Interviewer: Which surface of the target, a ribbon-helix-helix CopG domain-containing protein, does this antibody Fv cover?

The target sequence is MGTSNDHLKFFRLRIDEDIIEKINREAQIKDGMKQDLISDVADWFATQRSKGEIPPRYFASRTCAEYEGIWVRKETAKRIEELAKTDGTNASRVLYTALARYVEKK

The starting Fv is VH: QVQLVQSGAEVKKPGASVKVSCKASGYTFTNPYMHWVRQAPGQGLEWMGRINANDGDTKYAPRLQDRVTMTRDTSTSTVYMELSSLRSEDTAVYYCARFYDGYGMAYWGQGTTVTVSS VL: DVVMTQSPLSLPVTLGQPASISCKSSQSLDDEVLPAELHWFQQRPGQSPRRLIYKVSYRSSGVPDRFSGSGSGTDFTLKISRVEAEDVGVYYCMQSLQGPSTFGQGTRLEIK

Folding the sequences together gives this model.
Amino acid sequence: MGTSNDHLKFFRLRIDEDIIEKINREAQIKDGMKQDLISDVADWFATQRSKGEIPPRYFASRTCAEYEGIWVRKETAKRIEELAKTDGTNASRVLYTALARYVEKK
Amino acid sequence: QVQLVQSGAEVKKPGASVKVSCKASGYTFTNPYMHWVRQAPGQGLEWMGRINANDGDTKYAPRLQDRVTMTRDTSTSTVYMELSSLRSEDTAVYYCARFYDGYGMAYWGQGTTVTVSS
Amino acid sequence: DVVMTQSPLSLPVTLGQPASISCKSSQSLDDEVLPAELHWFQQRPGQSPRRLIYKVSYRSSGVPDRFSGSGSGTDFTLKISRVEAEDVGVYYCMQSLQGPSTFGQGTRLEIK
Repeated sequence: MGTSNDHLKFFRLRIDEDIIEKINREAQIKDGMKQDLISDVADWFATQRSKGEIPPRYFASRTCAEYEGIWVRKETAKRIEELAKTDGTNASRVLYTALARYVEKK
Repeated sequence: QVQLVQSGAEVKKPGASVKVSCKASGYTFTNPYMHWVRQAPGQGLEWMGRINANDGDTKYAPRLQDRVTMTRDTSTSTVYMELSSLRSEDTAVYYCARFYDGYGMAYWGQGTTVTVSS
Repeated sequence: DVVMTQSPLSLPVTLGQPASISCKSSQSLDDEVLPAELHWFQQRPGQSPRRLIYKVSYRSSGVPDRFSGSGSGTDFTLKISRVEAEDVGVYYCMQSLQGPSTFGQGTRLEIK
């Protein structure tokens, strides 16, 4: 049966294939969904930013990277959008950086 | 509100099979995994396996993999757990359970009592 | 498979007193970034289990704040700050970091 997406927000961004593959693999190991893991990572990143544990420096994705459609929880999306506004960037850049930092620390 | 409604109690003889259904109704979140967990009288919870209700992919507990089969019917939002070659030690309450927003098994069915006796 | 070991298996407690339940995993459940996938369930007599705590320390909706979870690595704890009569039941920890998901053997909490 289909699910309601009322609790999710969609983003389209370029993201390196190796980052996406690691996220997909981790979600499968947990018997979980990619969007839940991505939301958890984004929430972690926003928290680290608010504590000053990660600087407000954002990565550009490679121009050769494929676009990926990403769903995140609406509350997470709100945090990401507010962070992007505060840090003078856009939500896609914040999400990309969050994922890149997560994979880097793993 | 998500509800998981299971089929009714079963009494079986050793050597028979049982098939328990679990119908999801109400608002379904994005995680498609349905887990099956059983509990023998006076005992703890034993994970039996899980099925991805969207694509039918299954993973079973090694102790049961030769006897358990999980299937789904997407048209009715129902998953099934079938346990074959029943023994008296398979007497238990069988639960289906589902993650809520991906955070552990947040929703549990009401349980289905299966009694295996000669 | 990751083995989850609970102690004590039986926990008689006087009403109003604190209770503490330990859960130890055979492998570290740490994620260097995210909270461990360690969850706690309560099963009241004659009922299905319900989730109390997910990801070590987050309370599920409707769970009183007298329940708290903590821990890391291989050692996790569920605490009830002041036991009430409705807390009677069996408590299970569960890991979902690696398939198959596995449960502890349960801790029966009783009022003495």

Designer: A largely helical surface that mixes charged and hydrophobic side chains, along with neighboring loops. All structures and outcomes here are model predictions, untested by experiment. HC and LC mark the binder's heavy and light chains, and numbering runs sequentially along each chain.

Interviewer: What does LC Glu37→Tyr do?

Designer: Predicted affinity is lower than for the start, which remains the running best. This CDR-L1 residue trades a salt bridge with target Lys30 for packing against it, and HC Arg50 stops packing against target Asp31.

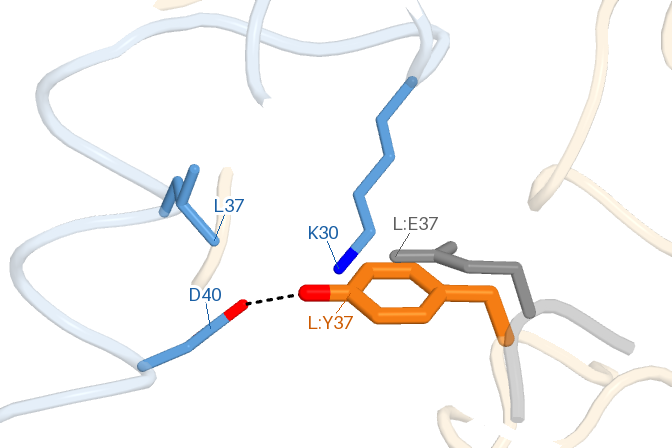
LC Glu37→Tyr, with the old side chain in gray, the new in orange, and target Lys30, Leu37 and Asp40 in blue. Here and below, any dashes link polar atoms that lie close in one sampled model; only those that persist from model to model count as bonds in the text.

Interviewer: And HC Phe29→Tyr + HC Thr30→Ile + HC Asp101→Ser + LC Gly99→Ile?

Designer: The prediction is about level. In CDR-H1, glancing contacts become packing, HC Tyr29 against target His7 and Leu8, and HC Ile30 against target Thr3. The other two positions lose their faint contacts.

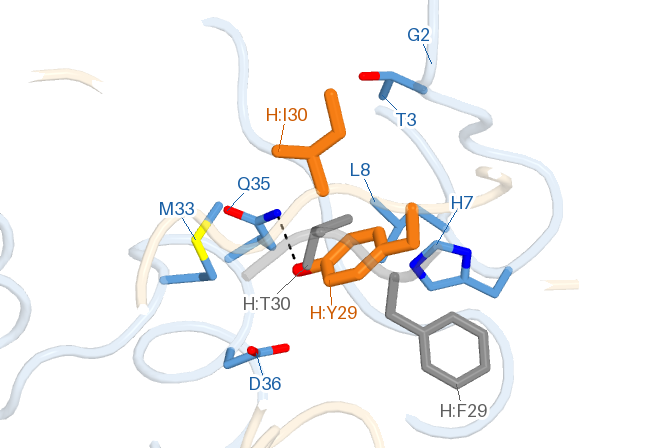
HC Phe29→Tyr + HC Thr30→Ile, with target Thr3, His7 and Leu8.

Interviewer: How about HC Ala53→Thr + HC Asp101→Ser + LC Val33→Ile?

Designer: Predicted affinity hardly moves. HC Ser101 hydrogen-bonds to target Asp36, while LC Ile33 keeps valine's packing against target Trp44, Tyr102 and Lys105 and adds Lys106. HC position 53 has no stable contact either way. Extra contacts need not bring a gain.

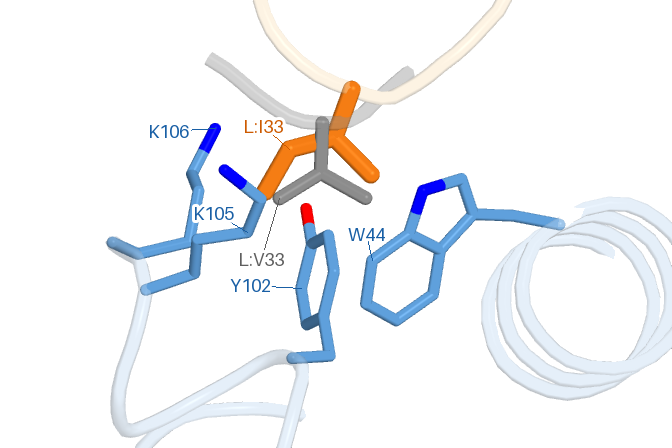
LC Val33→Ile, with target Trp44, Tyr102, Lys105 and Lys106.

Interviewer: What happens with HC Arg50→Leu + LC Glu37→Asp + LC Ser96→Gly?

Designer: The modelled interaction gets much weaker, and the binder cannot be placed reliably. Leucine cannot replace the salt bridge from HC Arg50 to target Asp31, a plausible cause, though the substitutions aren't separated.

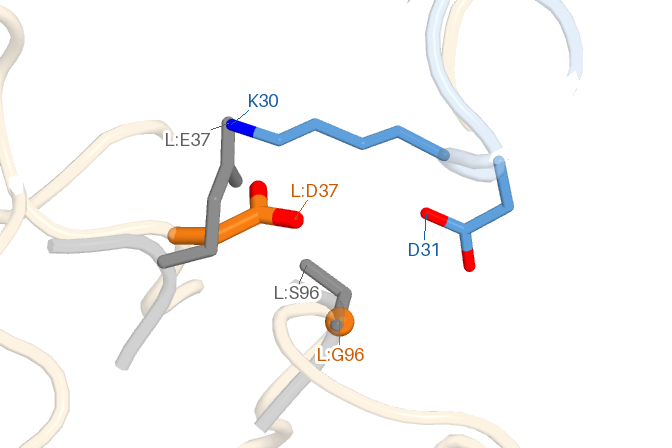
LC Glu37→Asp + LC Ser96→Gly, with target Lys30 and Asp31.

Interviewer: And HC Tyr27→Phe + LC Asp31→Glu + LC Leu34→Phe?

Designer: This variant comes out far behind in the prediction, with no trustworthy binding geometry. Beforehand, HC Tyr27 hydrogen-bonds to target Ser4, LC Asp31 pairs with target Lys106, and LC Leu34 rests against target Asp40, Val41 and Tyr102. Disturbing any of these could matter.

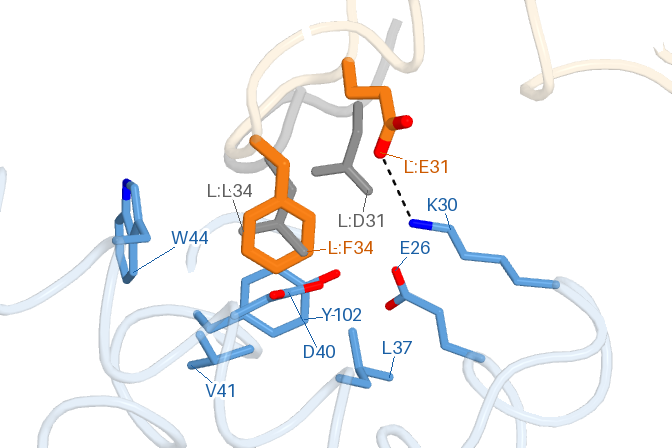
LC Leu34→Phe + LC Asp31→Glu, with target Glu26, Asp40, Val41 and Tyr102.

Interviewer: What about LC Leu34→Phe alone?

Designer: Predicted affinity is lower, and the placement is again uncertain. The rigid ring may fit this helical patch less well than leucine, which could explain part of the previous loss.

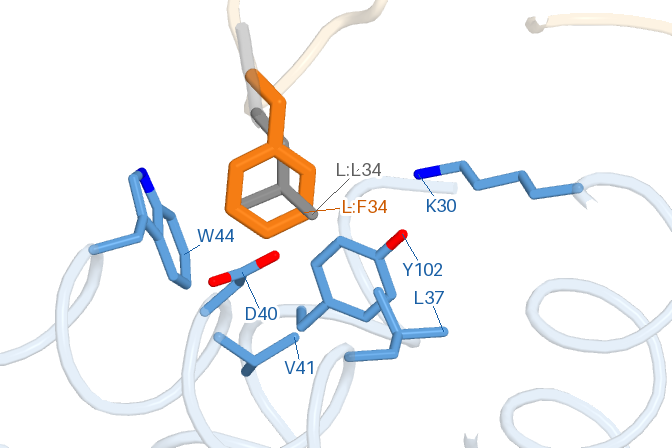
LC Leu34→Phe, with target Asp40, Val41, Trp44 and Tyr102.

Interviewer: How does HC Asn31→Arg fare?

Designer: It roughly ties with the start in the prediction. The binder shifts, and packing against target Met33 gives way to a salt bridge with target Asp36. The positive charge of nearby target Arg73 may cancel the benefit.

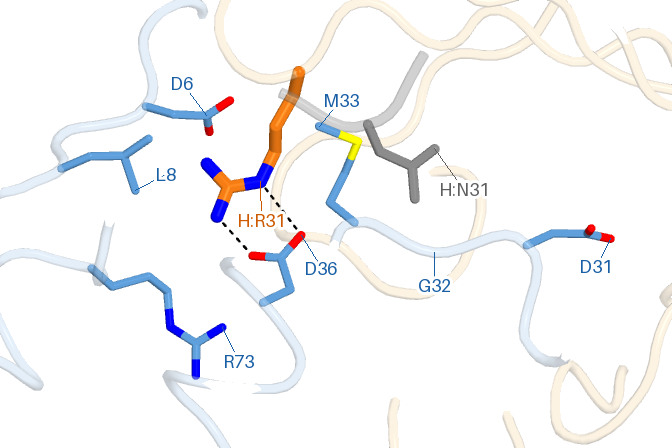
HC Asn31→Arg, with target Met33, Asp36 and Arg73.

Interviewer: And HC Gly104→Arg + HC Ala106→Ser + LC Val33→Ile + LC Gly99→Lys?

Designer: The modelled interaction gets stronger, making this the running best. The binder shifts, and two glycines with little or no contact give way to salt bridges: HC Arg104 with target Glu75, and LC Lys99 with target Asp31. LC Ile33 adds target Lys106, while HC Ser106 makes no lasting contact. Charge pairing is a likely explanation, but no substitution is isolated.

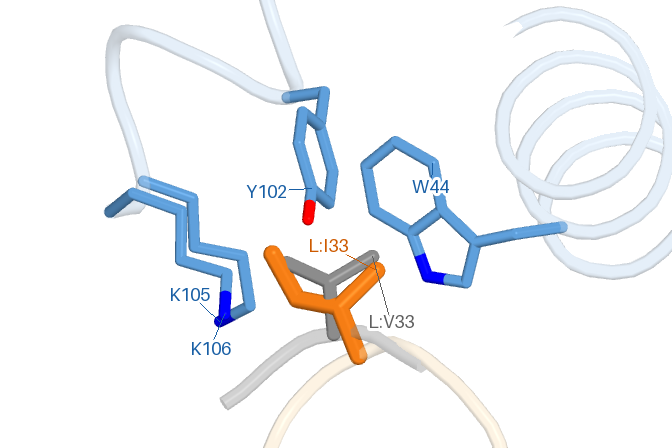
LC Val33→Ile, with target Trp44, Tyr102, Lys105 and Lys106.

Interviewer: From there, what does HC Phe29→Trp + HC Tyr33→Lys + HC Arg104→Tyr + LC Lys99→Arg do?

Designer: Predicted affinity is much lower, and no dependable arrangement emerges. The variant removes both the ring lying against target Asp31 and the charge paired with target Glu75. Either might contribute.

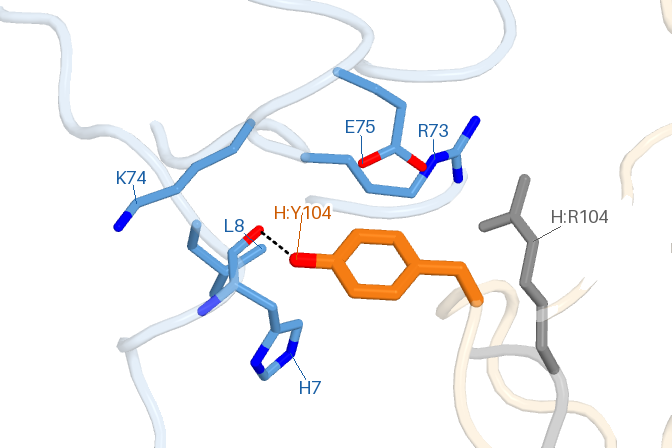
HC Arg104→Tyr, with target His7, Arg73 and Glu75.

Interviewer: And HC Pro32→Asp + HC Tyr103→Asp + LC Leu34→His?

Designer: It falls far behind in the prediction, leaving the new contacts unclear. HC Tyr103 otherwise lies against target His7 and Arg73, and LC Leu34 against target Asp40, Val41 and Tyr102. More polar replacements may sacrifice that packing.

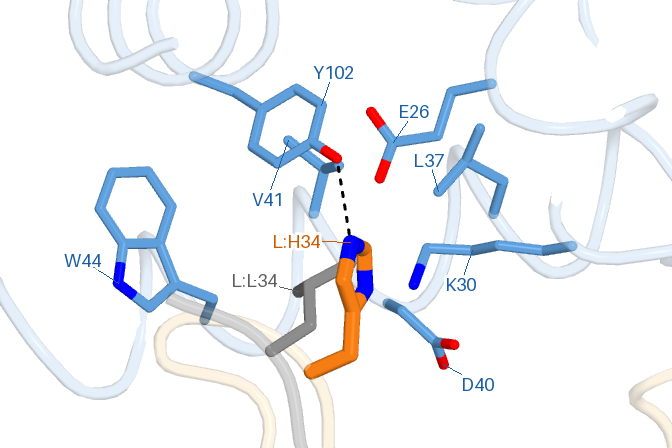
LC Leu34→His, with target Asp40, Val41 and Tyr102.

Interviewer: What about HC Tyr33→Phe + HC Tyr100→Met + LC Ser101→Tyr?

Designer: Predicted affinity is higher, so this becomes the running best. HC Phe33 keeps the contact with target Asp31 and adds Gln28. From previously unengaged positions, HC Met100 packs against that same aspartate and LC Tyr101 hydrogen-bonds to it. HC His35 joins them, so enclosing target Asp31 may be the shared benefit.

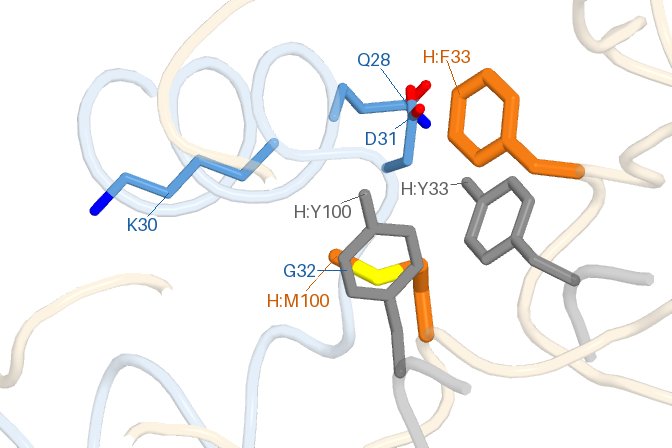
HC Tyr33→Phe + HC Tyr100→Met, with target Gln28, Lys30 and Asp31.

Interviewer: How does HC Met100→Gln + LC Ile33→Trp + LC Pro35→Lys + LC Lys55→Arg compare?

Designer: The modelled interaction gets much weaker. LC Trp33 gains contacts, but HC Gln100 only grazes target Asp31, and LC Lys35 loses proline's packing against target Asp40. LC Arg55 keeps the salt bridge to that aspartate but approaches the like-charged target Lys30. Losing proline may also loosen CDR-L1.

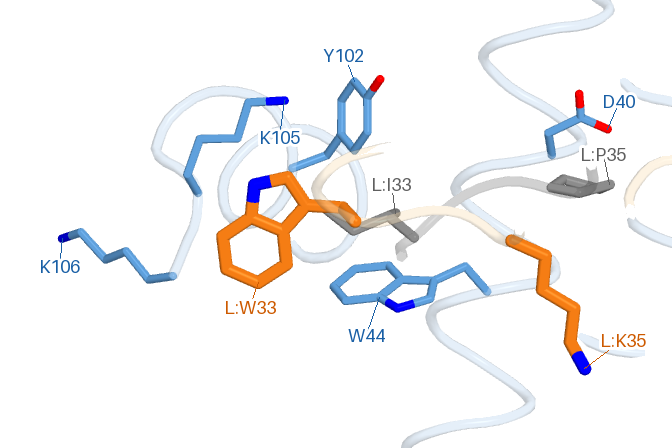
LC Ile33→Trp + LC Pro35→Lys, with target Asp40, Trp44 and Tyr102.

Interviewer: And LC Glu37→Leu?

Designer: It comes out ahead in the prediction and becomes the running best. By now the glutamate only brushes target Lys30, whereas leucine packs against it. Salt bridges also appear from LC Glu32 to target Lys105 and from LC Lys55 to target Asp36, although a few other contacts go. Leucine probably suits lysine's hydrocarbon stem. The earlier tyrosine is bulkier and displaces an intact salt bridge, which may explain the difference.

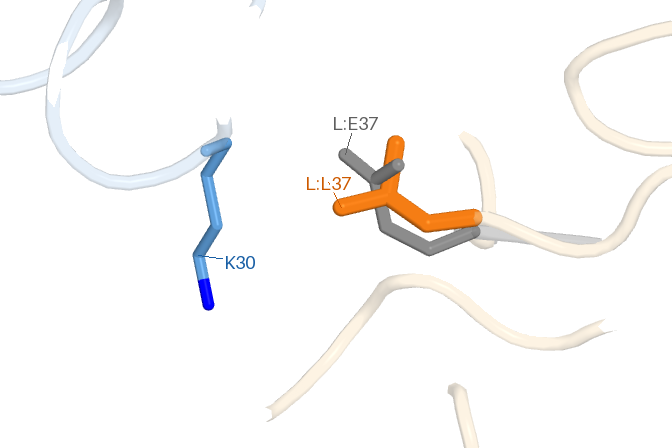
LC Glu37→Leu, with target Lys30.

Interviewer: What happens with HC Gly102→Tyr + LC Leu34→Phe + LC Leu37→Asp?

Designer: Predicted affinity is lower. HC Tyr102 adds packing and a hydrogen bond to target Asp40, LC Phe34 touches more of the target than leucine does, and LC Asp37 swaps packing for a salt bridge with target Lys30. These contacts don't explain the loss, though LC Phe34 is also unfavorable alone.

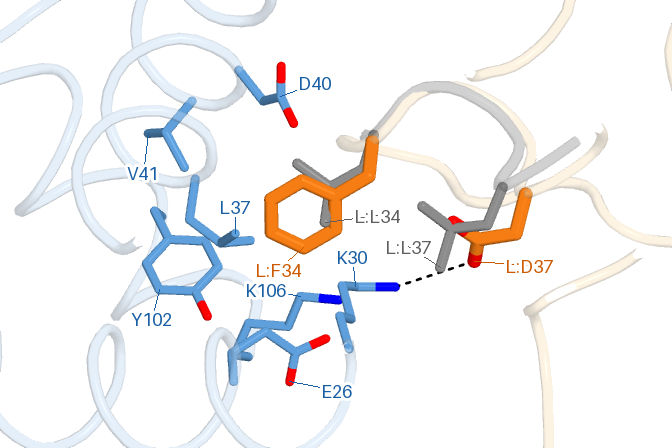
LC Leu34→Phe + LC Leu37→Asp, with target Lys30, Asp40 and Tyr102.

Interviewer: And HC Asp101→Glu?

Designer: Predicted affinity is essentially unchanged, so the aspartate stays. Packing against target Met33 fades to a light touch, apparently at little cost.

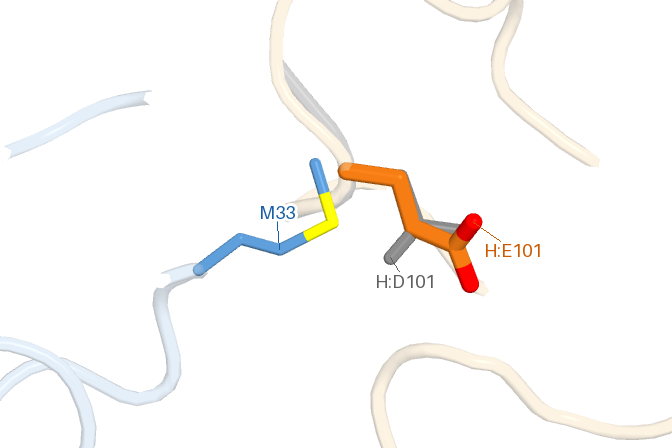
HC Asp101→Glu, with target Met33.

Interviewer: How about HC Gly102→Lys + HC Tyr103→Asp + LC Asp31→Glu + LC Ser96→Ile?

Designer: That variant lands far behind in the prediction. The binder shifts, and although HC Lys102 pairs with target Asp40, HC Asp103 sits near target Asp36. LC Glu31 leaves target Lys106 for Lys30 and approaches target Glu26, while LC Ile96 makes no stable contact. Repulsion between acids may contribute, as may losing the bridge from LC Glu32 to target Lys105.

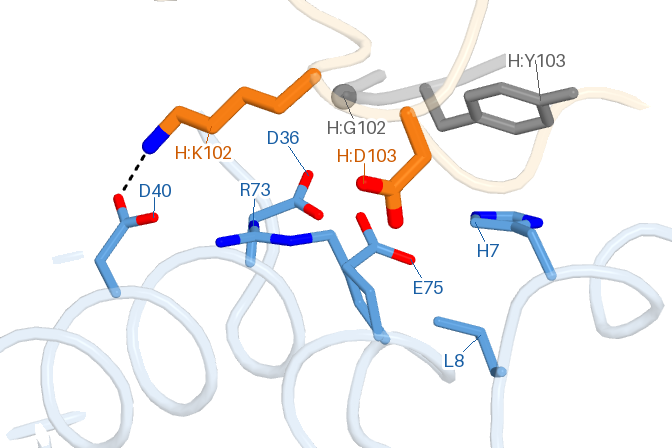
HC Tyr103→Asp + HC Gly102→Lys, with target His7, Asp36, Asp40 and Arg73.

Interviewer: Which design is best overall?

Designer: The one carrying HC Tyr33→Phe + HC Tyr100→Met + HC Gly104→Arg + HC Ala106→Ser + LC Val33→Ile + LC Glu37→Leu + LC Gly99→Lys + LC Ser101→Tyr. Its predicted affinity is much higher than the start's, and its interface is modelled with confidence.

Its sequence is VH: QVQLVQSGAEVKKPGASVKVSCKASGYTFTNPFMHWVRQAPGQGLEWMGRINANDGDTKYAPRLQDRVTMTRDTSTSTVYMELSSLRSEDTAVYYCARFMDGYRMSYWGQGTTVTVSS VL: DVVMTQSPLSLPVTLGQPASISCKSSQSLDDEILPALLHWFQQRPGQSPRRLIYKVSYRSSGVPDRFSGSGSGTDFTLKISRVEAEDVGVYYCMQSLQKPYTFGQGTRLEIK

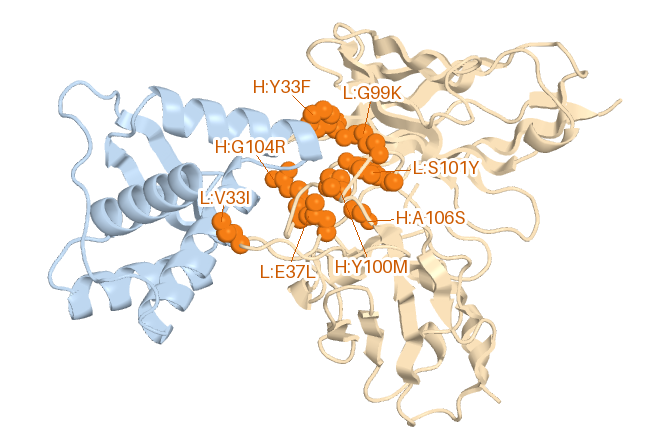
The whole final complex, with the target pale blue, the binder pale orange and side chains that differ from the start as orange spheres.

Interviewer: So what does this target want from a binder?

Designer: The predictions favor surrounding target Asp31 with positive charges from HC Arg50 and LC Lys99, a hydrogen bond from LC Tyr101, and ring packing from HC Phe33 and HC His35. HC Met100 and HC Arg104 are carried forward but aren't among the main final contacts, so their roles are less certain.

Along the helices, the predictions favor aliphatic side chains in CDR-L1: LC Ile33 against target Trp44 and Tyr102, LC Leu34 against target Leu37, Asp40 and Tyr102, and LC Leu37 against target Lys30. Complementary charges flank them, with LC Asp31 and LC Glu32 meeting target Lys106 and Lys105, and LC Lys55 meeting target Asp36 and Asp40.

They disfavor phenylalanine at LC position 34 and, in the starting design, tyrosine at LC position 37. Aspartate at HC position 103, glutamate at LC position 31 and replacing HC Arg50 also look risky, though each appears only alongside other substitutions.